Substitutions in an antibody Fv modelled against a bacterial plasmid stabilization protein

A surface that mixes hydrophobic and charged side chains across helices, strands and loops poses a chemical problem: a binder must cover the nonpolar groups without stranding the polar ones. Here that surface belongs to a bacterial plasmid stabilization system protein, and the binder is an antibody Fv. All structures are computational predictions, and all outcomes are calculated from their interfaces rather than measured.

Target sequence: MSGIYEKIQLLRAHPRLGQRYEPIVDREVRETLYGHYRIAYLIVNEQRVEILGIFHGAMEIERYLQ

Starting heavy and light chains: VH: QVQLVQSGAEVKKPGSSVKVSCKASGGSISNYPVSWVRQAPGQGLEWMGWIRLIPDLTNYAQKFQGRVIITADESSNTAYMELNSLKSEDTAVYYCAKVLKRLLVGPSGITVDYDIIWGQGTMVTVSS VL: DIVLTQTPLSLPVSLGDQASISCRSSQSLQEFKDLAYYHWYLQKPGQSPKLLIYKVSNRASGVPDRFSGSGSGTDFTLKISRVEAEDLGVYFCSQEMPFLSLTFGAGTKLELK

Folding the sequences together gives this model.
Amino acid sequence: MSGIYEKIQLLRAHPRLGQRYEPIVDREVRETLYGHYRIAYLIVNEQRVEILGIFHGAMEIERYLQ
Amino acid sequence: QVQLVQSGAEVKKPGSSVKVSCKASGGSISNYPVSWVRQAPGQGLEWMGWIRLIPDLTNYAQKFQGRVIITADESSNTAYMELNSLKSEDTAVYYCAKVLKRLLVGPSGITVDYDIIWGQGTMVTVSS
Amino acid sequence: DIVLTQTPLSLPVSLGDQASISCRSSQSLQEFKDLAYYHWYLQKPGQSPKLLIYKVSNRASGVPDRFSGSGSGTDFTLKISRVEAEDLGVYFCSQEMPFLSLTFGAGTKLELK
Repeated sequence: MSGIYEKIQLLRAHPRLGQRYEPIVDREVRETLYGHYRIAYLIVNEQRVEILGIFHGAMEIERYLQ
Repeated sequence: QVQLVQSGAEVKKPGSSVKVSCKASGGSISNYPVSWVRQAPGQGLEWMGWIRLIPDLTNYAQKFQGRVIITADESSNTAYMELNSLKSEDTAVYYCAKVLKRLLVGPSGITVDYDIIWGQGTMVTVSS
Repeated sequence: DIVLTQTPLSLPVSLGDQASISCRSSQSLQEFKDLAYYHWYLQKPGQSPKLLIYKVSNRASGVPDRFSGSGSGTDFTLKISRVEAEDLGVYFCSQEMPFLSLTFGAGTKLELK
């Protein structure tokens, strides 16, 4: 029951599993972790999320989110 | 039907900068990433970076970090690529491409869509 | 960084031939499973690249069924079952790291003997 794919599947049942990404205020963007990866996603509506990016921990995420 | 129209060809001197525009029509640039790819004469394709406006995300290829600035203006529906400190090796056709990649997680499970729409290209010639 | 090695770099054919083009990636994205994307493009002289195959084996809209893609791990293949004149040009494989980067192979020129 492992893998980044399975972590993304959990968002179907628990769309607010990740923490709110506060620097983006006009959209509900959230972030969750899998191993060395950070997963940014958007709450589209109460039944759908969109994966916006998957970032390796060795990468400087702030550079991509600015 | 989305179309991407780029600005016209430019001739530049070494050491100067160029800013290429990419205007979308028939759809918004805000909802999907816009990538920039260049191709030197007789050479292969080289990815430079991308921007996504919602949320505001930018990623640059390592080779171009420090010289490239990719921006977009939602009100004019236009993306821009600026390349600084030009050298003769920067002579190339510069393409914008709208990547319609969506990874949606919903009641039906995970849906992955992929398509890509290319601009017509902008020739940038760097010569003395 | 990812390097994509295409073979052959030039592929002379006669119309009606079967053609096969290989692409090898320097790295596998196995922990991404169905999220790692490998694509094929065709570029004709004076034109922008055009998507042929996305996600290893899916034909893009309007692409004839004589084009097929396959592969796994680090080895990927594009096949053309019967080459037609409009198929001539340069074929690029590409590897997309999810939302981070896009890498292209050096290209394979499909040309008449």

Numbering runs sequentially along each chain, without an antibody scheme. Binder residues are marked heavy or light. Each variant is compared with the parent sequence, the best design up to that point, which is initially the starting Fv. The model cannot place that Fv reliably on the target.

The first variant changes F to T at light position 32 and L to Y at light position 35, both in CDR-L1. The predicted effect is negative. Both substitutions put a hydroxyl on a nonpolar position, but neither design docks reliably, so contacts cannot explain the difference.

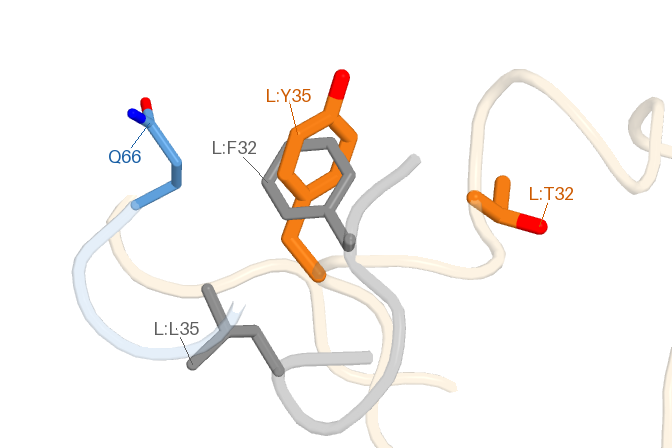
Light F to T at 32 and L to Y at 35 near target Q66, with the parent overlaid on the variant's pose; old side chains are gray, new ones orange and target residues blue. These views use one predicted model apiece and draw its polar contacts as dashes; the text follows the consensus of the predictions, so the two can differ.

With V to M at heavy position 105 (CDR-H3) and F to T at light position 99 (CDR-L3), computed binding goes down. One side chain becomes longer and more flexible, the other smaller and more polar. The placement remains uncertain, leaving the cause unknown.

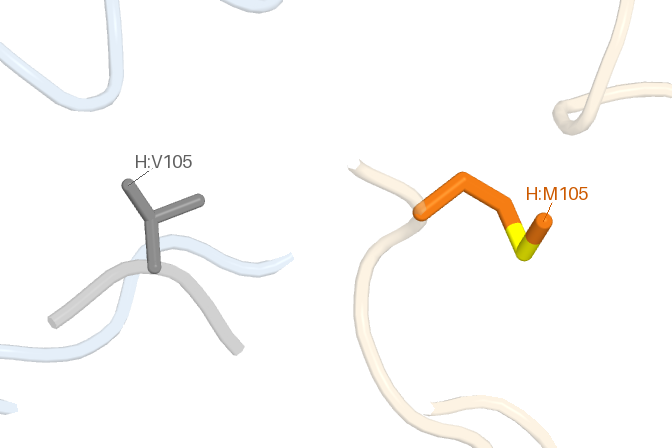
Heavy V to M at 105, with the parent overlaid on the variant's pose and no target residue near enough to draw.

The next variant combines P to I at heavy position 55 (CDR-H2), L to I at heavy position 104 (CDR-H3) and D to E at light position 34 (CDR-L1). The modelled interface improves, and a defined pose emerges. Heavy I55 rests against target I24 and L52, heavy I104 against target E50, and light E34 against target Y5. Isoleucine plausibly suits the hydrophobic patch around L52, and glutamate reaches farther than aspartate, but the contributions cannot be separated. All three are carried into the new parent sequence.

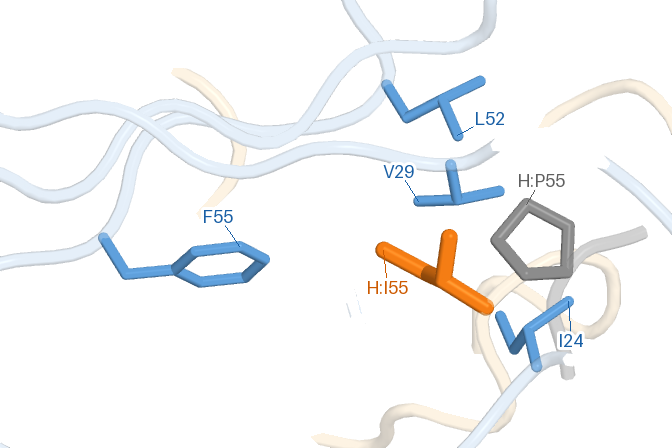
Heavy P to I at 55, with target I24, V29, L52 and F55.

Changing D to T at heavy position 56 (CDR-H2) and R to Y at heavy position 102 (CDR-H3) leaves computed binding about level. Heavy 56 stays peripheral, grazing target R63 instead of L65. Heavy Y102 only brushes target I51, and the salt bridges from heavy R102 and R52 to target E50 disappear, as do contacts from heavy I104 and V105. New hydrogen bonds, from heavy Y32 to E50 and from light E34 to the target S2 backbone, may compensate. The parent sequence is kept.

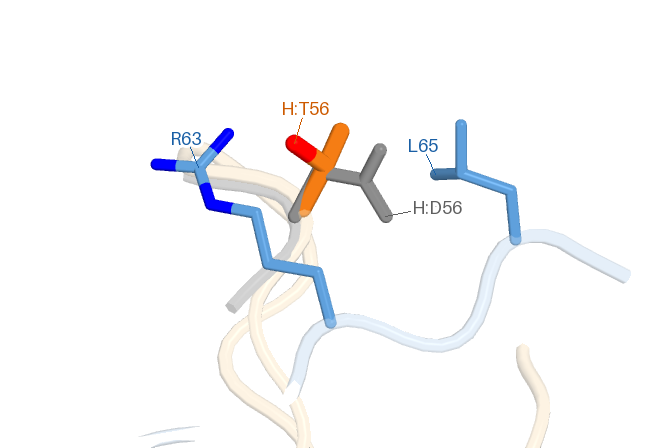
Heavy D to T at 56, with target R63 and L65.

A variant with R to H at heavy position 52, N to Q at heavy position 59 (both CDR-H2) and L to F at light position 35 is less likely to bind, by the model. In the parent, heavy R52 pairs with target E50, hydrogen bonds to the target L52 backbone and leans on that residue. Light L35 touches target I8, while heavy N59 has no regular partner. The variant has no dependable pose. Shorter, mostly uncharged histidine is a poor salt-bridge partner, which may contribute.

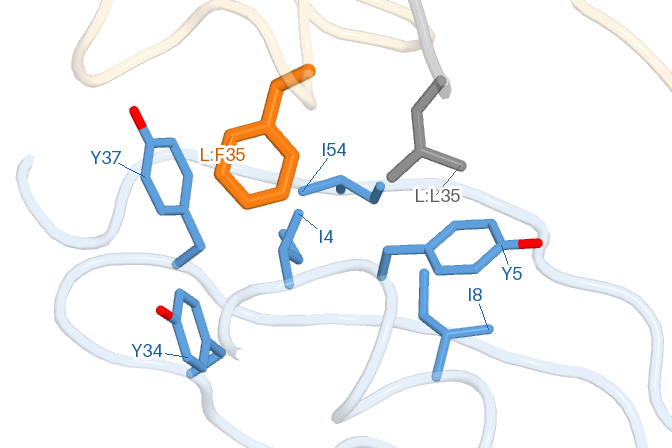
Light L to F at 35, overlaid on the parent's pose, with target I4, Y5, I8, Y34, Y37 and I54.

The modelled interface deteriorates sharply with L to I at heavy position 57 (CDR-H2), L to K at light position 35 and L to I at light position 100 (CDR-L3). All three leucines have hydrophobic partners in the parent: heavy L57 meets target F55 and L65, light L35 meets target I8, and light L100 meets target F55 and M59. The variant cannot be placed reliably. A charge beside I8 could be costly, as could altered branching around F55.

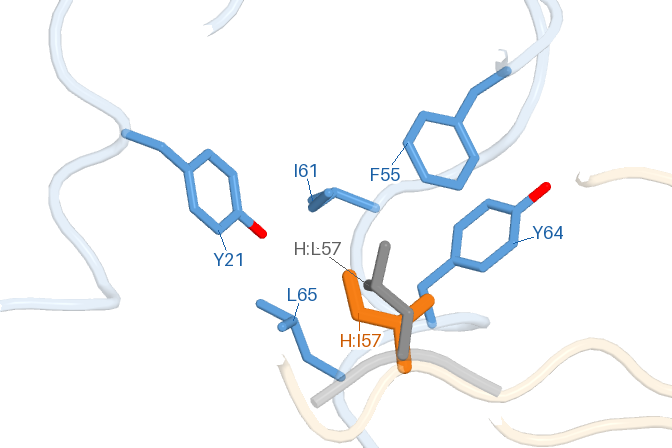
Heavy L to I at 57, overlaid on the parent's pose, with target Y21, F55, I61, Y64 and L65.

Another variant changes D to W at heavy position 56, L to F at heavy position 103 and V to I at heavy position 105. It is predicted to bind worse. In the parent, heavy L103 and V105 of CDR-H3 form backbone hydrogen bonds with target I51 and V49, respectively, as paired strands do. Both side chains touch I51, and V105 also meets V49 and target R12. The pose becomes uncertain, perhaps because larger side chains crowd this pairing, although tryptophan at the peripheral position 56 could also be responsible.

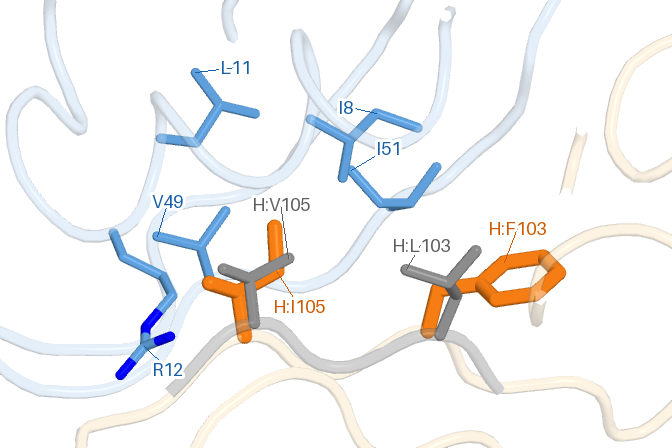
Heavy V to I at 105 and L to F at 103, with target I8, L11, R12, V49 and I51.

Substituting D to N at heavy position 56, G to L at heavy position 109 (CDR-H3) and F to W at light position 99 has a strongly negative predicted effect. The parent's light F99 lies over target I51 and G53, whereas heavy D56 and G109 make only glancing contacts. No reliable pose survives. Tryptophan may be too wide for the space over the strand, or the loop may need glycine's flexibility.

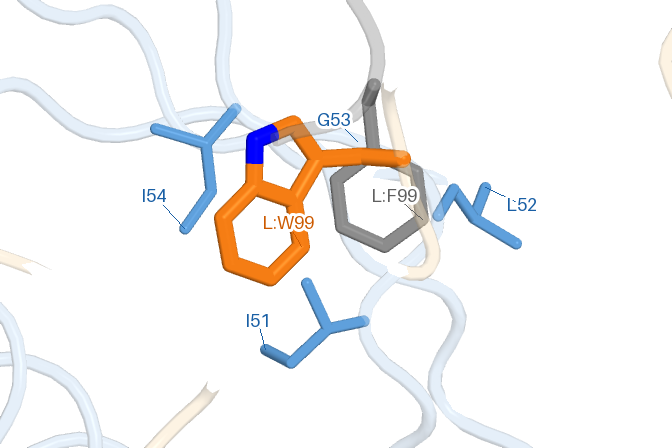
Light F to W at 99, with target I51, L52, G53 and I54.

For I to D at heavy position 55 with L to D at heavy position 57, computed binding falls steeply. The original side chains cover target I24, L52, F55 and L65, and the variant no longer docks consistently. Carboxylates are expensive to remove from water, and these nonpolar partners offer them nothing in return, a likely reason for the loss.

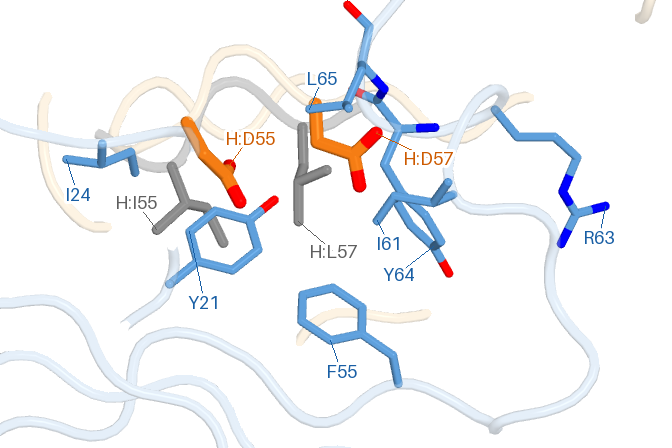
Heavy I to D at 55 and L to D at 57, overlaid on the parent's pose, with target residues including I24, L52, F55 and L65.

The combination of L to I at heavy position 57, F to Y at light position 32 and L to I at light position 35 is predicted to bind worse. In the parent, light F32 nestles among target I4, Y37 and I54, while the leucines meet F55, L65 and I8. Even these conservative substitutions leave the pose unresolved, suggesting that shape matters as well as hydrophobicity. Heavy I57 has now appeared in two unfavorable variants, though never alone.

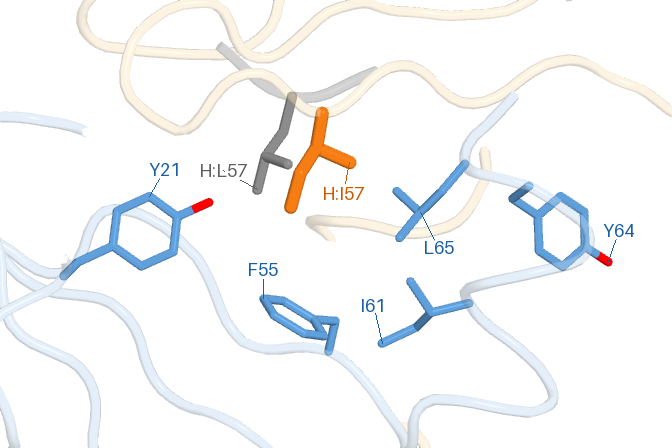
Heavy L to I at 57, with target Y21, F55, I61, Y64 and L65.

With G to T at heavy position 106 and S to D at heavy position 108, both in CDR-H3, the modelled interface improves greatly. Heavy T106 only skims target R12 and Q47, much as glycine does. Heavy S108 has no consistent partner, but D108 hydrogen bonds to R12 through its backbone. Heavy V105 trades side-chain contact with target V49 for L11, light E34 reaches target M1, and heavy R102 lies near the like-charged target R48. Threonine may stiffen the loop and aspartate may complement the nearby positive charge, but the contacts only partly explain so large a gain. Both substitutions join the parent sequence.

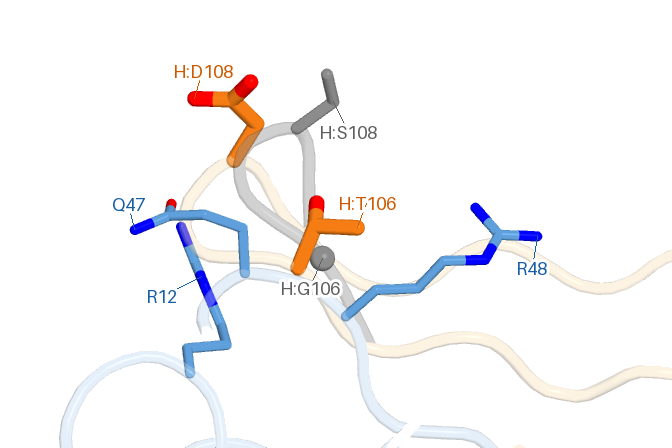
Heavy G to T at 106 and S to D at 108, with target R12, Q47 and R48.

Changing I to L at heavy position 104 and P to D at heavy position 107 makes the Fv much less likely to bind, by the model. In the parent, heavy I104 lies across target R48 and E50, and heavy P107 touches target Q47 while its backbone accepts a hydrogen bond from R12. The variant's placement is unreliable. Isoleucine favors an extended backbone and proline restricts it, so their replacement may loosen CDR-H3.

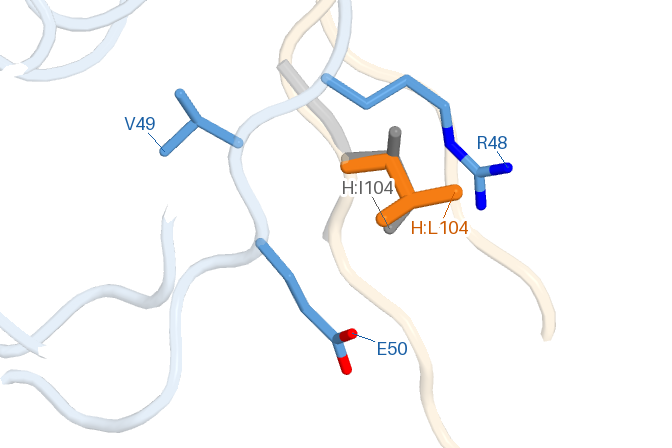
Heavy I to L at 104, with target R48, V49 and E50.

A further variant carries R to K at heavy position 52, F to S at light position 32 and K to A at light position 33. Computed binding goes down markedly. Heavy K52 keeps the charge but none of arginine's contacts with target E50 and L52. Light S32 touches target M1 instead of I4, Y37 and I54, and light A33 loses its hold on M1. Hydrogen bonds from light E31 to Y37 and from light E34 to target S2 also vanish. Both chains lose anchors, so neither loss alone can be blamed.

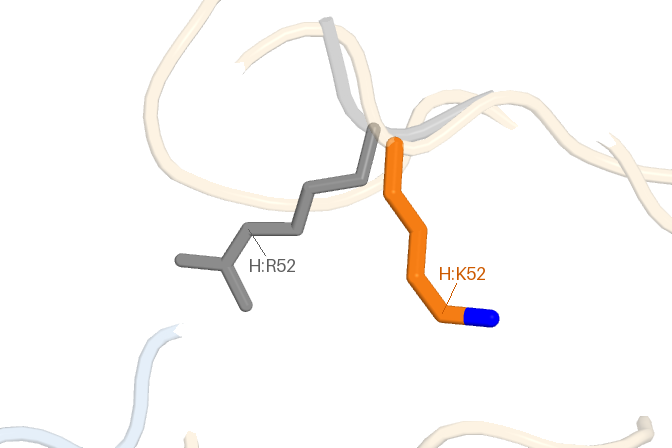
Heavy R to K at 52, with the parent overlaid on the variant's pose and no target residue within drawing range.

The predicted effect of I to S at heavy position 55, T to S at heavy position 106 and L to Q at light position 100 is strongly negative. Heavy S55 gives up contact with target L52, and the unchanged heavy R52 loses both E50 and L52, suggesting that I55 helps to seat it. Heavy S106 remains peripheral. Light Q100 replaces slight nonpolar contacts with a hydrogen bond to the target I54 backbone, which apparently does not compensate.

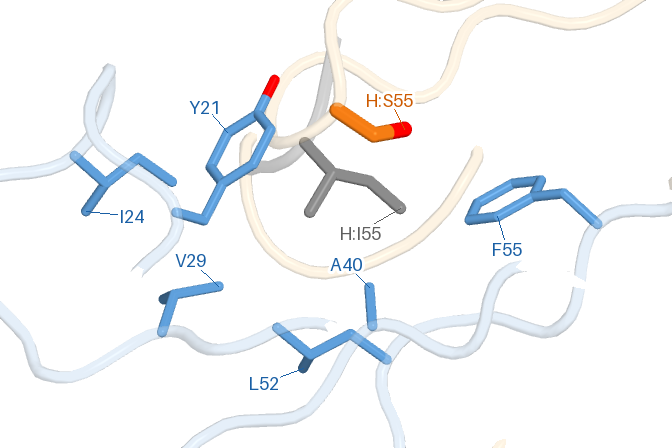
Heavy I to S at 55, with target Y21, I24, V29, A40, L52 and F55.

When R to H at heavy position 52 accompanies G to D at heavy position 109, the modelled interface deteriorates. Heavy H52 preserves the hydrogen bond and side-chain contact with target L52, but not the salt bridge to E50, and heavy I104 also leaves E50. Heavy D109, like glycine, only grazes target R12. Heavy V105 and I110 gain contacts with target V49 and R12, respectively, but losing the hold on E50 plausibly outweighs these.

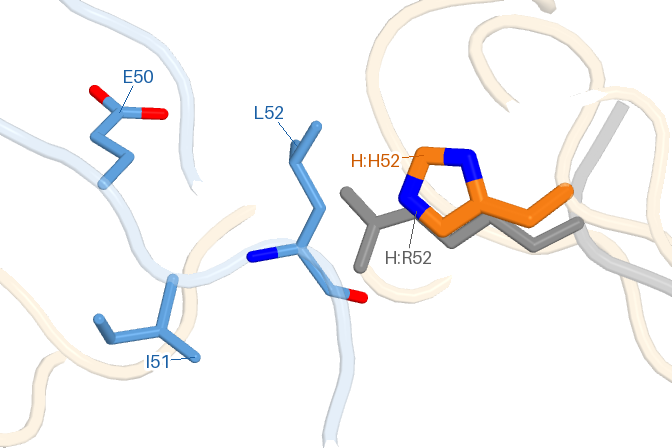
Heavy R to H at 52, with target E50, I51 and L52.

The heavy-chain variant with N to S at position 59, R to N at position 102 and I to L at position 104 is predicted to bind much worse. Heavy N59 hydrogen bonds to target R63 in the parent, whereas S59 rests against target Y64. Heavy N102 removes the like charge near target R48 but finds no partner. Heavy L104 keeps R48 and loses E50, and the salt bridge from heavy R52 breaks. New contacts with target E50, L42 and Y64 elsewhere seem not to replace the lost polar interactions.

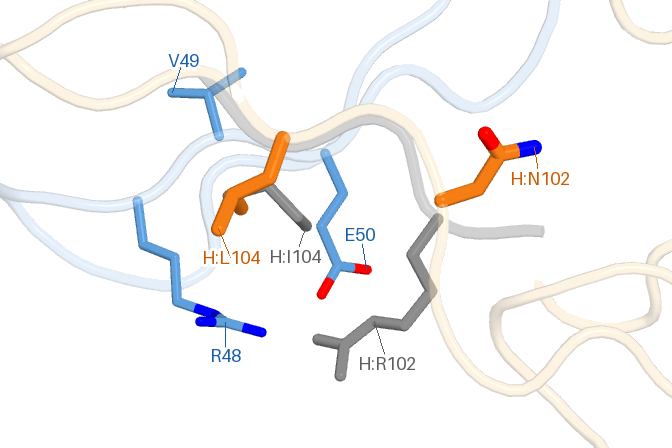
Heavy I to L at 104 and R to N at 102, with target R48, V49 and E50.

With R to E at heavy position 52 and L to Q at heavy position 103, computed binding drops substantially. Heavy Q103 retains both the backbone pairing and the side-chain contact with target I51. Heavy E52, however, cannot form a salt bridge with E50 and scarcely reaches target L52. Heavy R102 moves against E50 and L52, while heavy I104 loses E50 and light E31 loses its bond to target Y37. The charge reversal is the likelier cause, although it is not isolated.

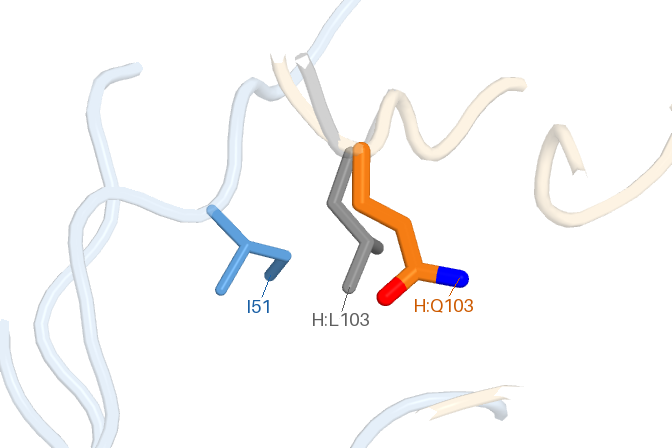
Heavy L to Q at 103, with target I51.

The best design overall carries heavy I55, I104, T106 and D108 together with light E34. It is predicted to bind far better than the starting Fv, with moderate confidence in its modelled interface.

Final heavy and light chains: VH: QVQLVQSGAEVKKPGSSVKVSCKASGGSISNYPVSWVRQAPGQGLEWMGWIRLIIDLTNYAQKFQGRVIITADESSNTAYMELNSLKSEDTAVYYCAKVLKRLIVTPDGITVDYDIIWGQGTMVTVSS VL: DIVLTQTPLSLPVSLGDQASISCRSSQSLQEFKELAYYHWYLQKPGQSPKLLIYKVSNRASGVPDRFSGSGSGTDFTLKISRVEAEDLGVYFCSQEMPFLSLTFGAGTKLELK

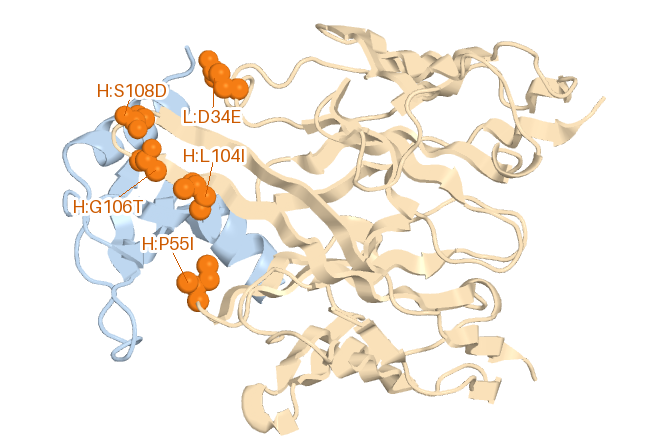
The final complex, with the target pale blue, the binder pale orange and side chains that differ from the start as orange spheres.

The predictions favor a binder that pairs its backbone with target V49 and I51, here through heavy V105 and L103, with isoleucine at heavy 104 lying over R48 and E50. They favor arginine at heavy 52, which reaches both E50 and the L52 backbone, and the CDR-H3 sequence of heavy T106, P107 and D108 beside target R12. Target L52 and F55 are best served by aliphatic side chains at heavy 55 and 57. On the light chain, the preference is for phenylalanine at 32 against target I4, Y37 and I54, phenylalanine at 99 over the strand from I51 to I54, glutamate at 34 beside S2 and Y5, and leucine at 35 against the first helix.

The predictions disfavor charged or small polar residues on those hydrophobic patches, larger side chains along the strand, and histidine, lysine or glutamate at heavy 52. Even exchanges between leucine and isoleucine warrant caution. Because every variant combines substitutions, these preferences are inferences about groups of residues rather than isolated effects.